# Editing a minibinder against an archaeal SET domain methyltransferase

The target is a SET domain-containing protein-lysine N-methyltransferase from a Candidatus Aenigmatarchaeota archaeon.

Target sequence: MIFAKLKVRNAAGNQKGVFAAENIENGKKMLDFPGKIVPEEKSNPLDLQISKNTVIRASSKNQIDNFLNHSCDPTACVKKKGEVFYLISIKNIKKGDEITFDYDTTDYDNKEFEFSCSCKSLKCRKMIRGFKYLDARQKKKLSRYLIPYLKRIFENQKK

Starting binder: DDAAENARQAKAALEAVLRRHPDLPPDARLEARIRIPFLDQTYVLSMRPKDYDPATGESILRLSSPGGGPPRPGLARFLRRALR

Computed backbone of the complex, before any changes:
Amino acid sequence: MIFAKLKVRNAAGNQKGVFAAENIENGKKMLDFPGKIVPEEKSNPLDLQISKNTVIRASSKNQIDNFLNHSCDPTACVKKKGEVFYLISIKNIKKGDEITFDYDTTDYDNKEFEFSCSCKSLKCRKMIRGFKYLDARQKKKLSRYLIPYLKRIFENQKK
Amino acid sequence: DDAAENARQAKAALEAVLRRHPDLPPDARLEARIRIPFLDQTYVLSMRPKDYDPATGESILRLSSPGGGPPRPGLARFLRRALR
């Protein structure tokens, strides 16, 4: 379900992205992640990781959440409320701004396959490898935005 | 239209270059393009000589878009399984 006016359009380099079609205040639901739960070992590229062992697979390849890009200084995060995952704004978003989240707040382990990031932020980590490979300072900075399974891992590591 | 096969072919091409040219600088960046049909997108797969071990076949790969943004979170795990 979509709760804000959003649109998919080309970003830099013809890569698609999700953009605000209205101003969106901080703390607002923008969409949820409809689909089915699939074992992580059988995951497809667009699946959203929700536990070490499970992902959500979108109902169609054209579902808007499939086009969400990463930023190390994102405009949104994924939060679970009840049994539903939502994309929630974490800053005021102007019409035309890209909607992004930090992939390391959902994704656990991509060691053998690193992503280059050029989001231009002073916070940019340059390489996106999954939550597992963040240092303690990076994990602390992201802790407010972690989905529940990563939040539990983070809290257990503090002990 | 098989994203996994496209990735395997690109990786094999990069490995072949690295095996033929052991004198490349360790930080050189070798690149190959891969088409991911279900995303209607092309990505750049890259490898450095220092990240490839020809004796074991182990490697660290990088994936990027021509526009510079990282791909969706699940793509890495999918391609990792395909390339093992």
């Amino acid at each position: 379900m979509i709760f804000a006016k959003l649109k998919v359009r080309n970003a830099a380099g013809n890569q698609k992205g999700v953009f605000a079609a209205e101003n969106i205040e901080n703390g607002k639901k923008m969409l949820d992640f409809p689909g089915k739960i699939v074992p992580e070992e059988k995951s497809n590229p667009l699946d959203l990781q929700i536990s070490k062992n499970t992902v959500i697979r979108a109902s169609s390849k054209n579902q808007i959440d499939n086009f969400l890009n990463h930023s190390c200084d994102p405009t949104a995060c994924v939060k679970k409320k009840g049994e539903v995952f939502y994309l929630i704004s974490i800053k005021n978003i102007k019409k035309g701004d890209e909607i992004t989240f930090d992939y390391d707040t959902t994704d656990y382990d991509n060691k053998e396959f690193e992503f280059s990031c050029s989001c231009k932020s002073l916070k940019c980590r340059k390489m996106i490898r999954g939550f597992k490979y963040l240092d303690a300072r990076q994990k602390k900075k992201l802790s407010r935005y972690l989905i529940p399974y990563l939040k539990r891992i983070f809290e257990n590591q503090k002990k | 239209d098989d994203a996994a096969e496209n990735a395997r072919q690109a990786k094999a091409a990069l490995e072949a270059v690295l095996r033929r040219h052991p004198d490349l600088p360790p930080d050189a960046r070798l690149e190959a393009r891969i088409r991911i049909p279900f995303l209607d997108q092309t990505y750049v797969l890259s490898m450095r000589p220092k990240d490839y071990d020809p004796a074991t076949g182990e490697s660290i790969l990088r994936l990027s878009s021509p526009g510079g943004g990282p791909p969706r979170p699940g793509l890495a795990r999918f391609l990792r399984r395909a390339l093992r």

All structures and binding effects here come from computation, not measurement.

## 1. R77F

Against the starting design, R77F is predicted to leave a poorer binder. In the binder's second helix, R77 forms salt bridges with target E40 and D107 and hydrogen-bonds to Q49. Phenylalanine can do neither, which probably explains why this variant cannot be placed reliably on the target.

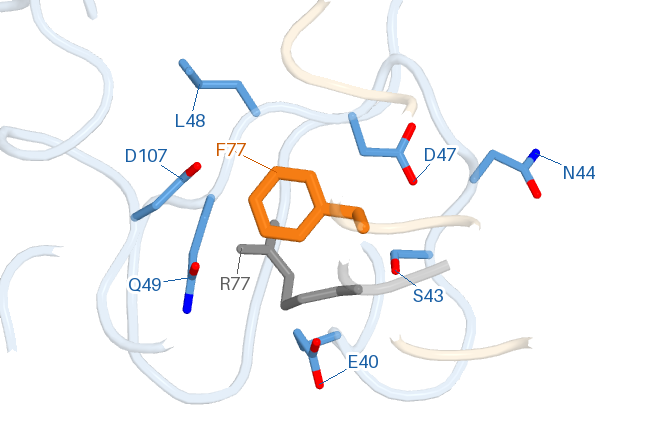
R77F near target E40, Q49 and D107, with the old side chain gray, the new one orange and target residues blue. Only one of the repeated predictions is pictured each time, with dashes for its possible hydrogen bonds; the text goes by what most predictions agree on, which may be fewer bonds.

## 2. P73R

P73R produces a predicted gain in binding. The loop proline rests against target Y103 and D107. Arginine keeps the Y103 contact, adds a salt bridge to target D65, and hydrogen-bonds to the L46 and D65 backbones. Unlike proline, it also has a backbone NH to donate. These additions seem to outweigh the hydrogen bonds lost by neighboring binder R72 and G74. P73R enters the working design.

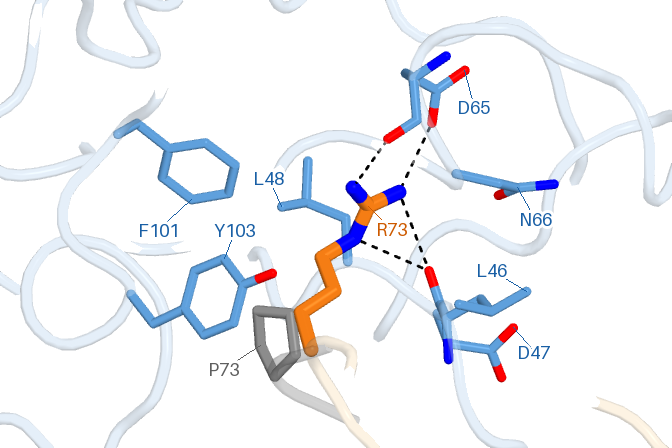
P73R with target L46, D65 and Y103.

## 3. L79F

The model estimates that L79F leaves binding about the same. Either side chain lies against target F113 from the second helix, suggesting room for a larger hydrophobic group but no reward for it. Leucine stays.

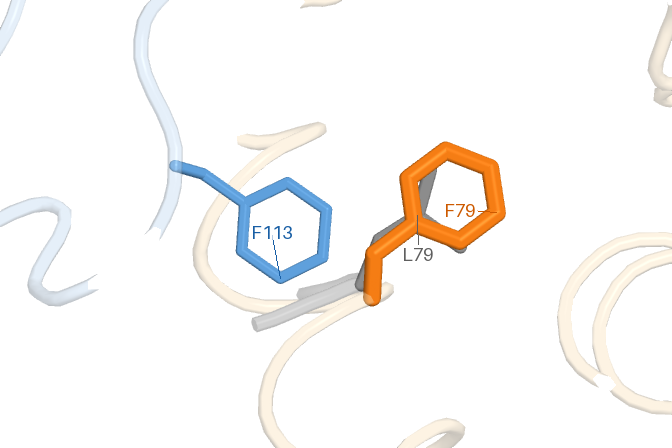
L79F beside target F113.

## 4. S59A

For S59A, the model expects binding to rise. This loop position only grazes target E112, before and after, and a few contacts elsewhere disappear, so the interface doesn't explain the gain. The edit is carried forward.

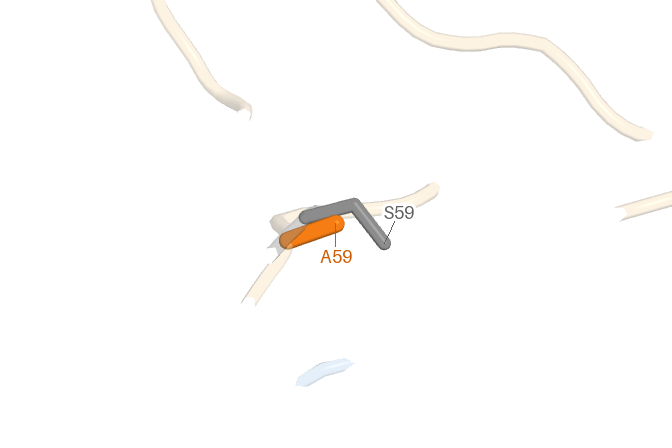
S59A, with no target residue near enough to draw.

## 5. F38L

The predicted consequence of F38L is essentially preserved binding. Binder F38 sits in a loop against target P45 and L46, while leucine reaches only P45. A smaller hydrophobic group apparently suffices here, but the working design keeps F38.

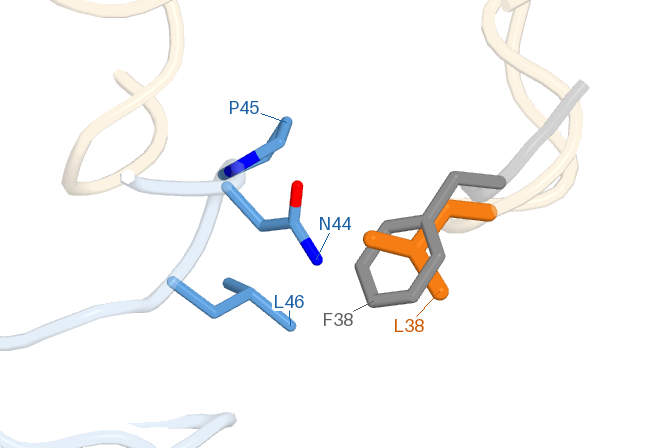
F38L with target N44, P45 and L46.

## 6. L79R

Against the working design, L79R is predicted to make a much poorer binder. Leucine contacts target F113, whereas the arginine variant has no dependable bound structure. Since phenylalanine is tolerated, the likely problem is a charge at a hydrophobic contact. L79 remains.

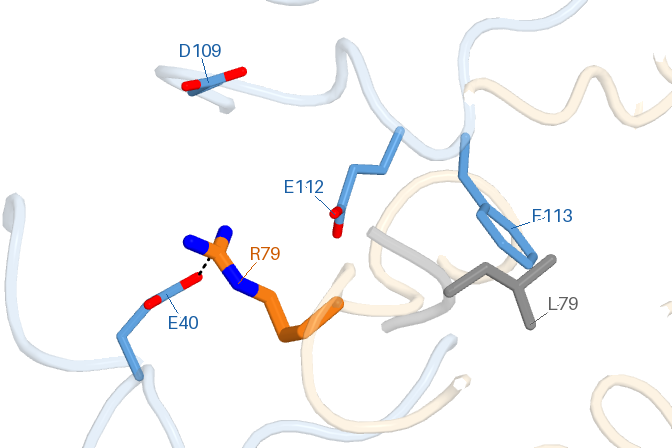
L79R near target E112 and F113.

## 7. L63Y and P70Y

Together, L63Y and P70Y produce a predicted loss in binding. On the binder's third strand, tyrosine 63 still touches target F113 and F115 and pairs with the E114 backbone, but loses leucine's backbone bond to S116. In the following loop, tyrosine 70 keeps proline's contact with target N69 but gives up Q15. Either bulky ring could be responsible, and neither is kept.

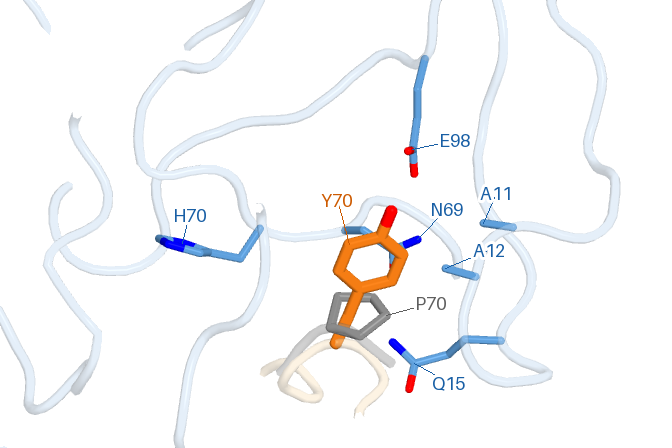
P70Y near target Q15, N69 and H70.

## 8. L61V and L63F

The model estimates that L61V with L63F sharply diminishes binding. Both leucines touch target F113, and between them they form backbone hydrogen bonds to E112, E114 and S116. The variant yields no trustworthy complex. A shorter, beta-branched residue at 61 or a ring at 63 might upset this pairing, but their effects can't be separated. Both are dropped.

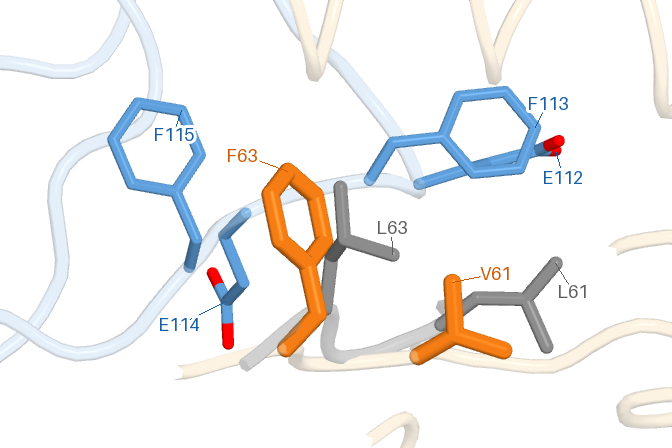
L61V and L63F alongside target E112 through F115.

## 9. L63A

For L63A, binding is expected to fall. Alanine still touches target F113, but loses F115 and the backbone bonds to E114 and S116. Those bonds need no particular side chain, so leucine may help by holding the strand in position. It stays.

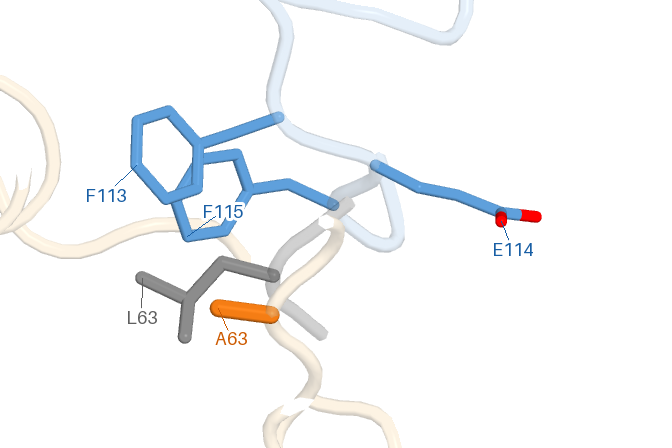
L63A with target F113, E114 and F115.

## 10. A3N

The predicted consequence of A3N is strengthened binding. Neither residue makes lasting contact with the target from this spot in the first helix. Elsewhere, binder P70 gains target H70, and R72 and R73 regain hydrogen bonds to N66 and Y103, though how this edit would cause that is unclear. A3N joins the working design.

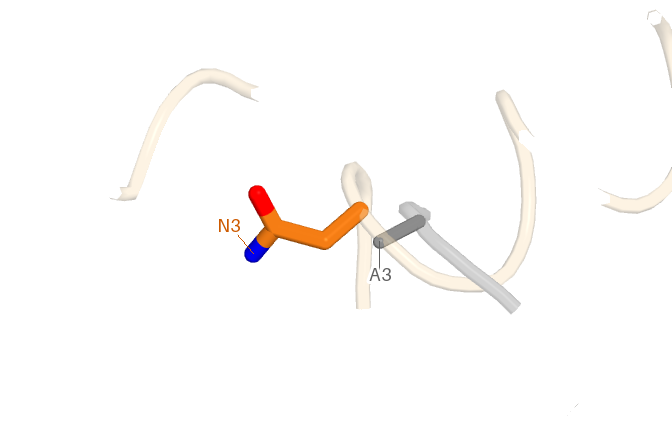
A3N, with no target residue within drawing range.

## 11. L45Y

L45Y is predicted to leave a far poorer binder. Both side chains reach target F113 from the second strand, but with tyrosine, binder P70, R72 and R73 lose contacts with target H70, F67 and L46, respectively. Perhaps the larger, more polar ring shifts how the binder sits. Leucine is retained.

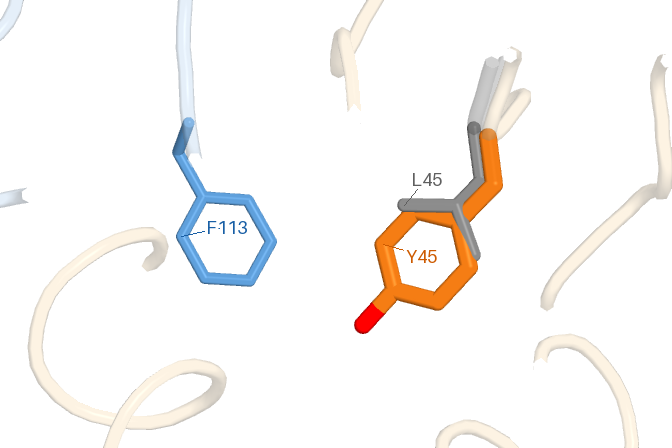
L45Y beside target F113.

## 12. S65D and R81L

Introduced together, S65D and R81L produce a predicted gain in binding. Binder loop position 65 only brushes the target, around Q15, with either residue. In the second helix, R81 hydrogen-bonds to the backbone of target E40, E41 and S43, while leucine simply nestles against E40 and E41. This variant alone can't apportion the credit, and both edits go forward.

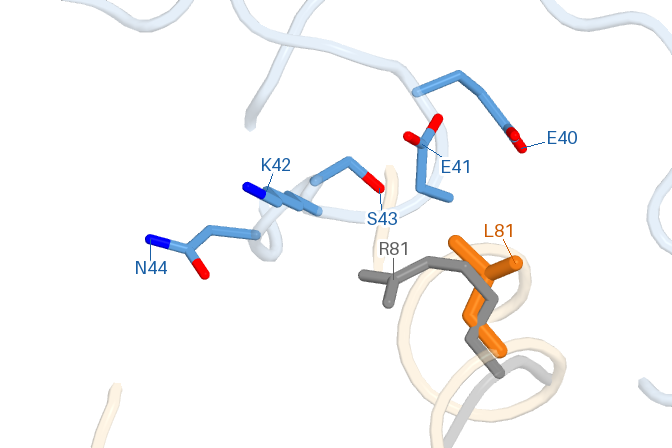
R81L with target E40, E41 and S43.

## 13. L81R

The model estimates that reverting with L81R diminishes binding. Arginine makes a salt bridge with target E40 and hydrogen-bonds to the E41 and S43 backbones, yet leucine's plain contact with E40 and E41 fares better. Exposed polar bonds may not repay the cost of shedding water and immobilizing a long side chain. This supports keeping L81, while the contribution of S65D remains unknown.

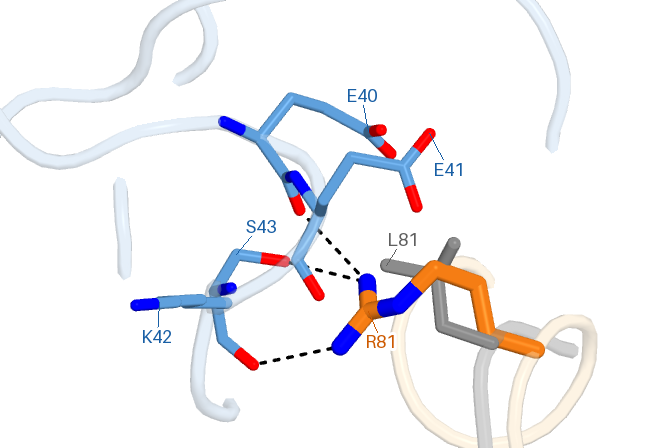
L81R with target E40, E41 and S43.

## 14. R72P

For R72P, the model expects binding to hold roughly steady. In the working design, this loop arginine only leans on target L46, and proline does likewise, so the charge appears dispensable. Contacts elsewhere reshuffle, with binder P70 gaining target F115 and L63 losing F113 and F115. R72 stays.

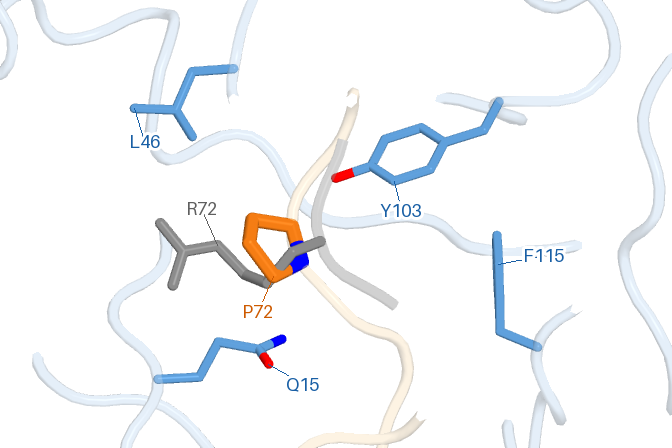
R72P near target L46, Y103 and F115.

## 15. D2E and L61G

The predicted consequence of D2E with L61G is greatly weakened binding, with no reliable bound arrangement. Binder D2, in the first helix, has no stable target contact. L61G is the likelier cause, though it isn't tested alone: glycine removes the side chain touching target F113 and may loosen the backbone that pairs with E112 and E114. Neither edit is kept.

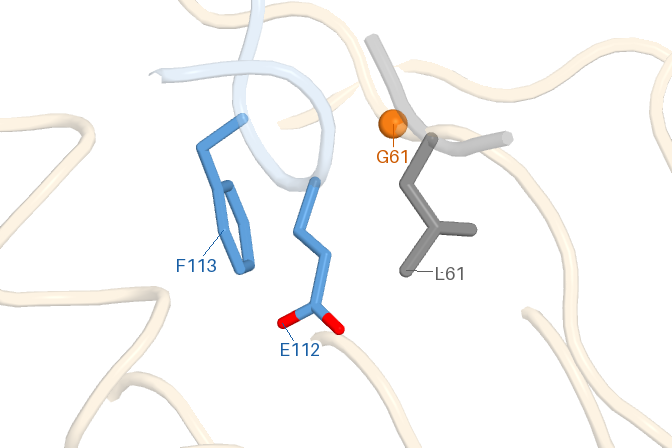
L61G near target E112 and F113.

## 16. L61R and R84E

L61R with R84E is predicted to make a better binder. Arginine 61 keeps leucine's backbone bonds and contact with target F113, plausibly using its long aliphatic stem, and adds a salt bridge to E112. At the binder's C-terminus, R84 has no persistent contact, whereas glutamate pairs with target K111. Both new charges complement the target, so either or both may help. Both are kept.

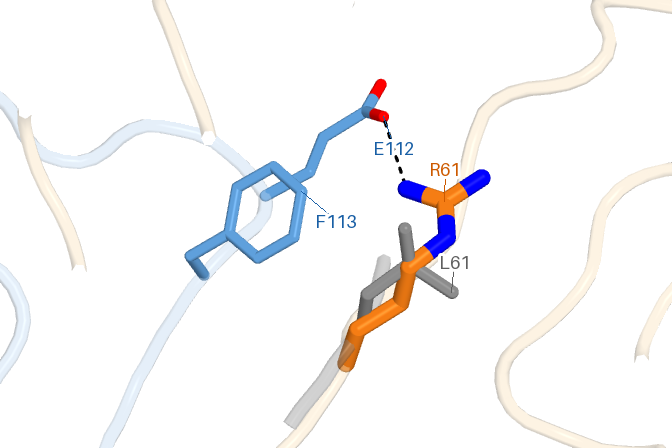
L61R with target E112 and F113.

## What the predictions favor

The best design overall is variant 16, carrying A3N, S59A, L61R, S65D, P73R, R81L and R84E. It has a confidently modelled interface and is predicted to bind far better than the start.

Final binder: DDNAENARQAKAALEAVLRRHPDLPPDARLEARIRIPFLDQTYVLSMRPKDYDPATGEAIRRLSDPGGGPPRRGLARFLRLALE

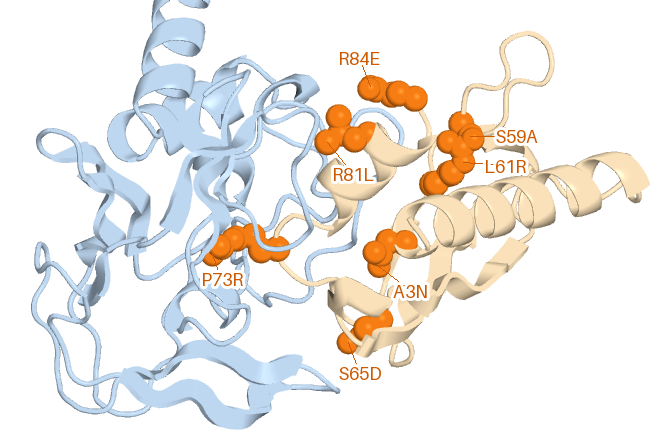
The whole final complex, with the target pale blue, the binder pale orange and side chains that differ from the start as orange spheres.

Around target F113, the predictions favor leucine at binder 45 and leucine or phenylalanine at 79. They also favor intact backbone pairing between binder 61–63 and target E112–E114, with leucine at 63 and a long side chain at 61. Binder 38 supplies a hydrophobic contact with target P45, using either phenylalanine or leucine.

Charges are favored where they meet specific partners: binder R73 with target D65, R77 near target E40 and D107, and, as a jointly tested pair, R61 with E112 and E84 with K111. An acidic neighbor doesn't always call for arginine, though, since leucine is preferred at 81. N3 and A59 are favored for reasons the contacts don't reveal.

The predictions argue against tyrosine at 45, arginine at 79, phenylalanine at 77 and alanine at 63. Small residues at 61 and aromatic rings at 63 or 70 are also suspect, though they appear only in paired edits.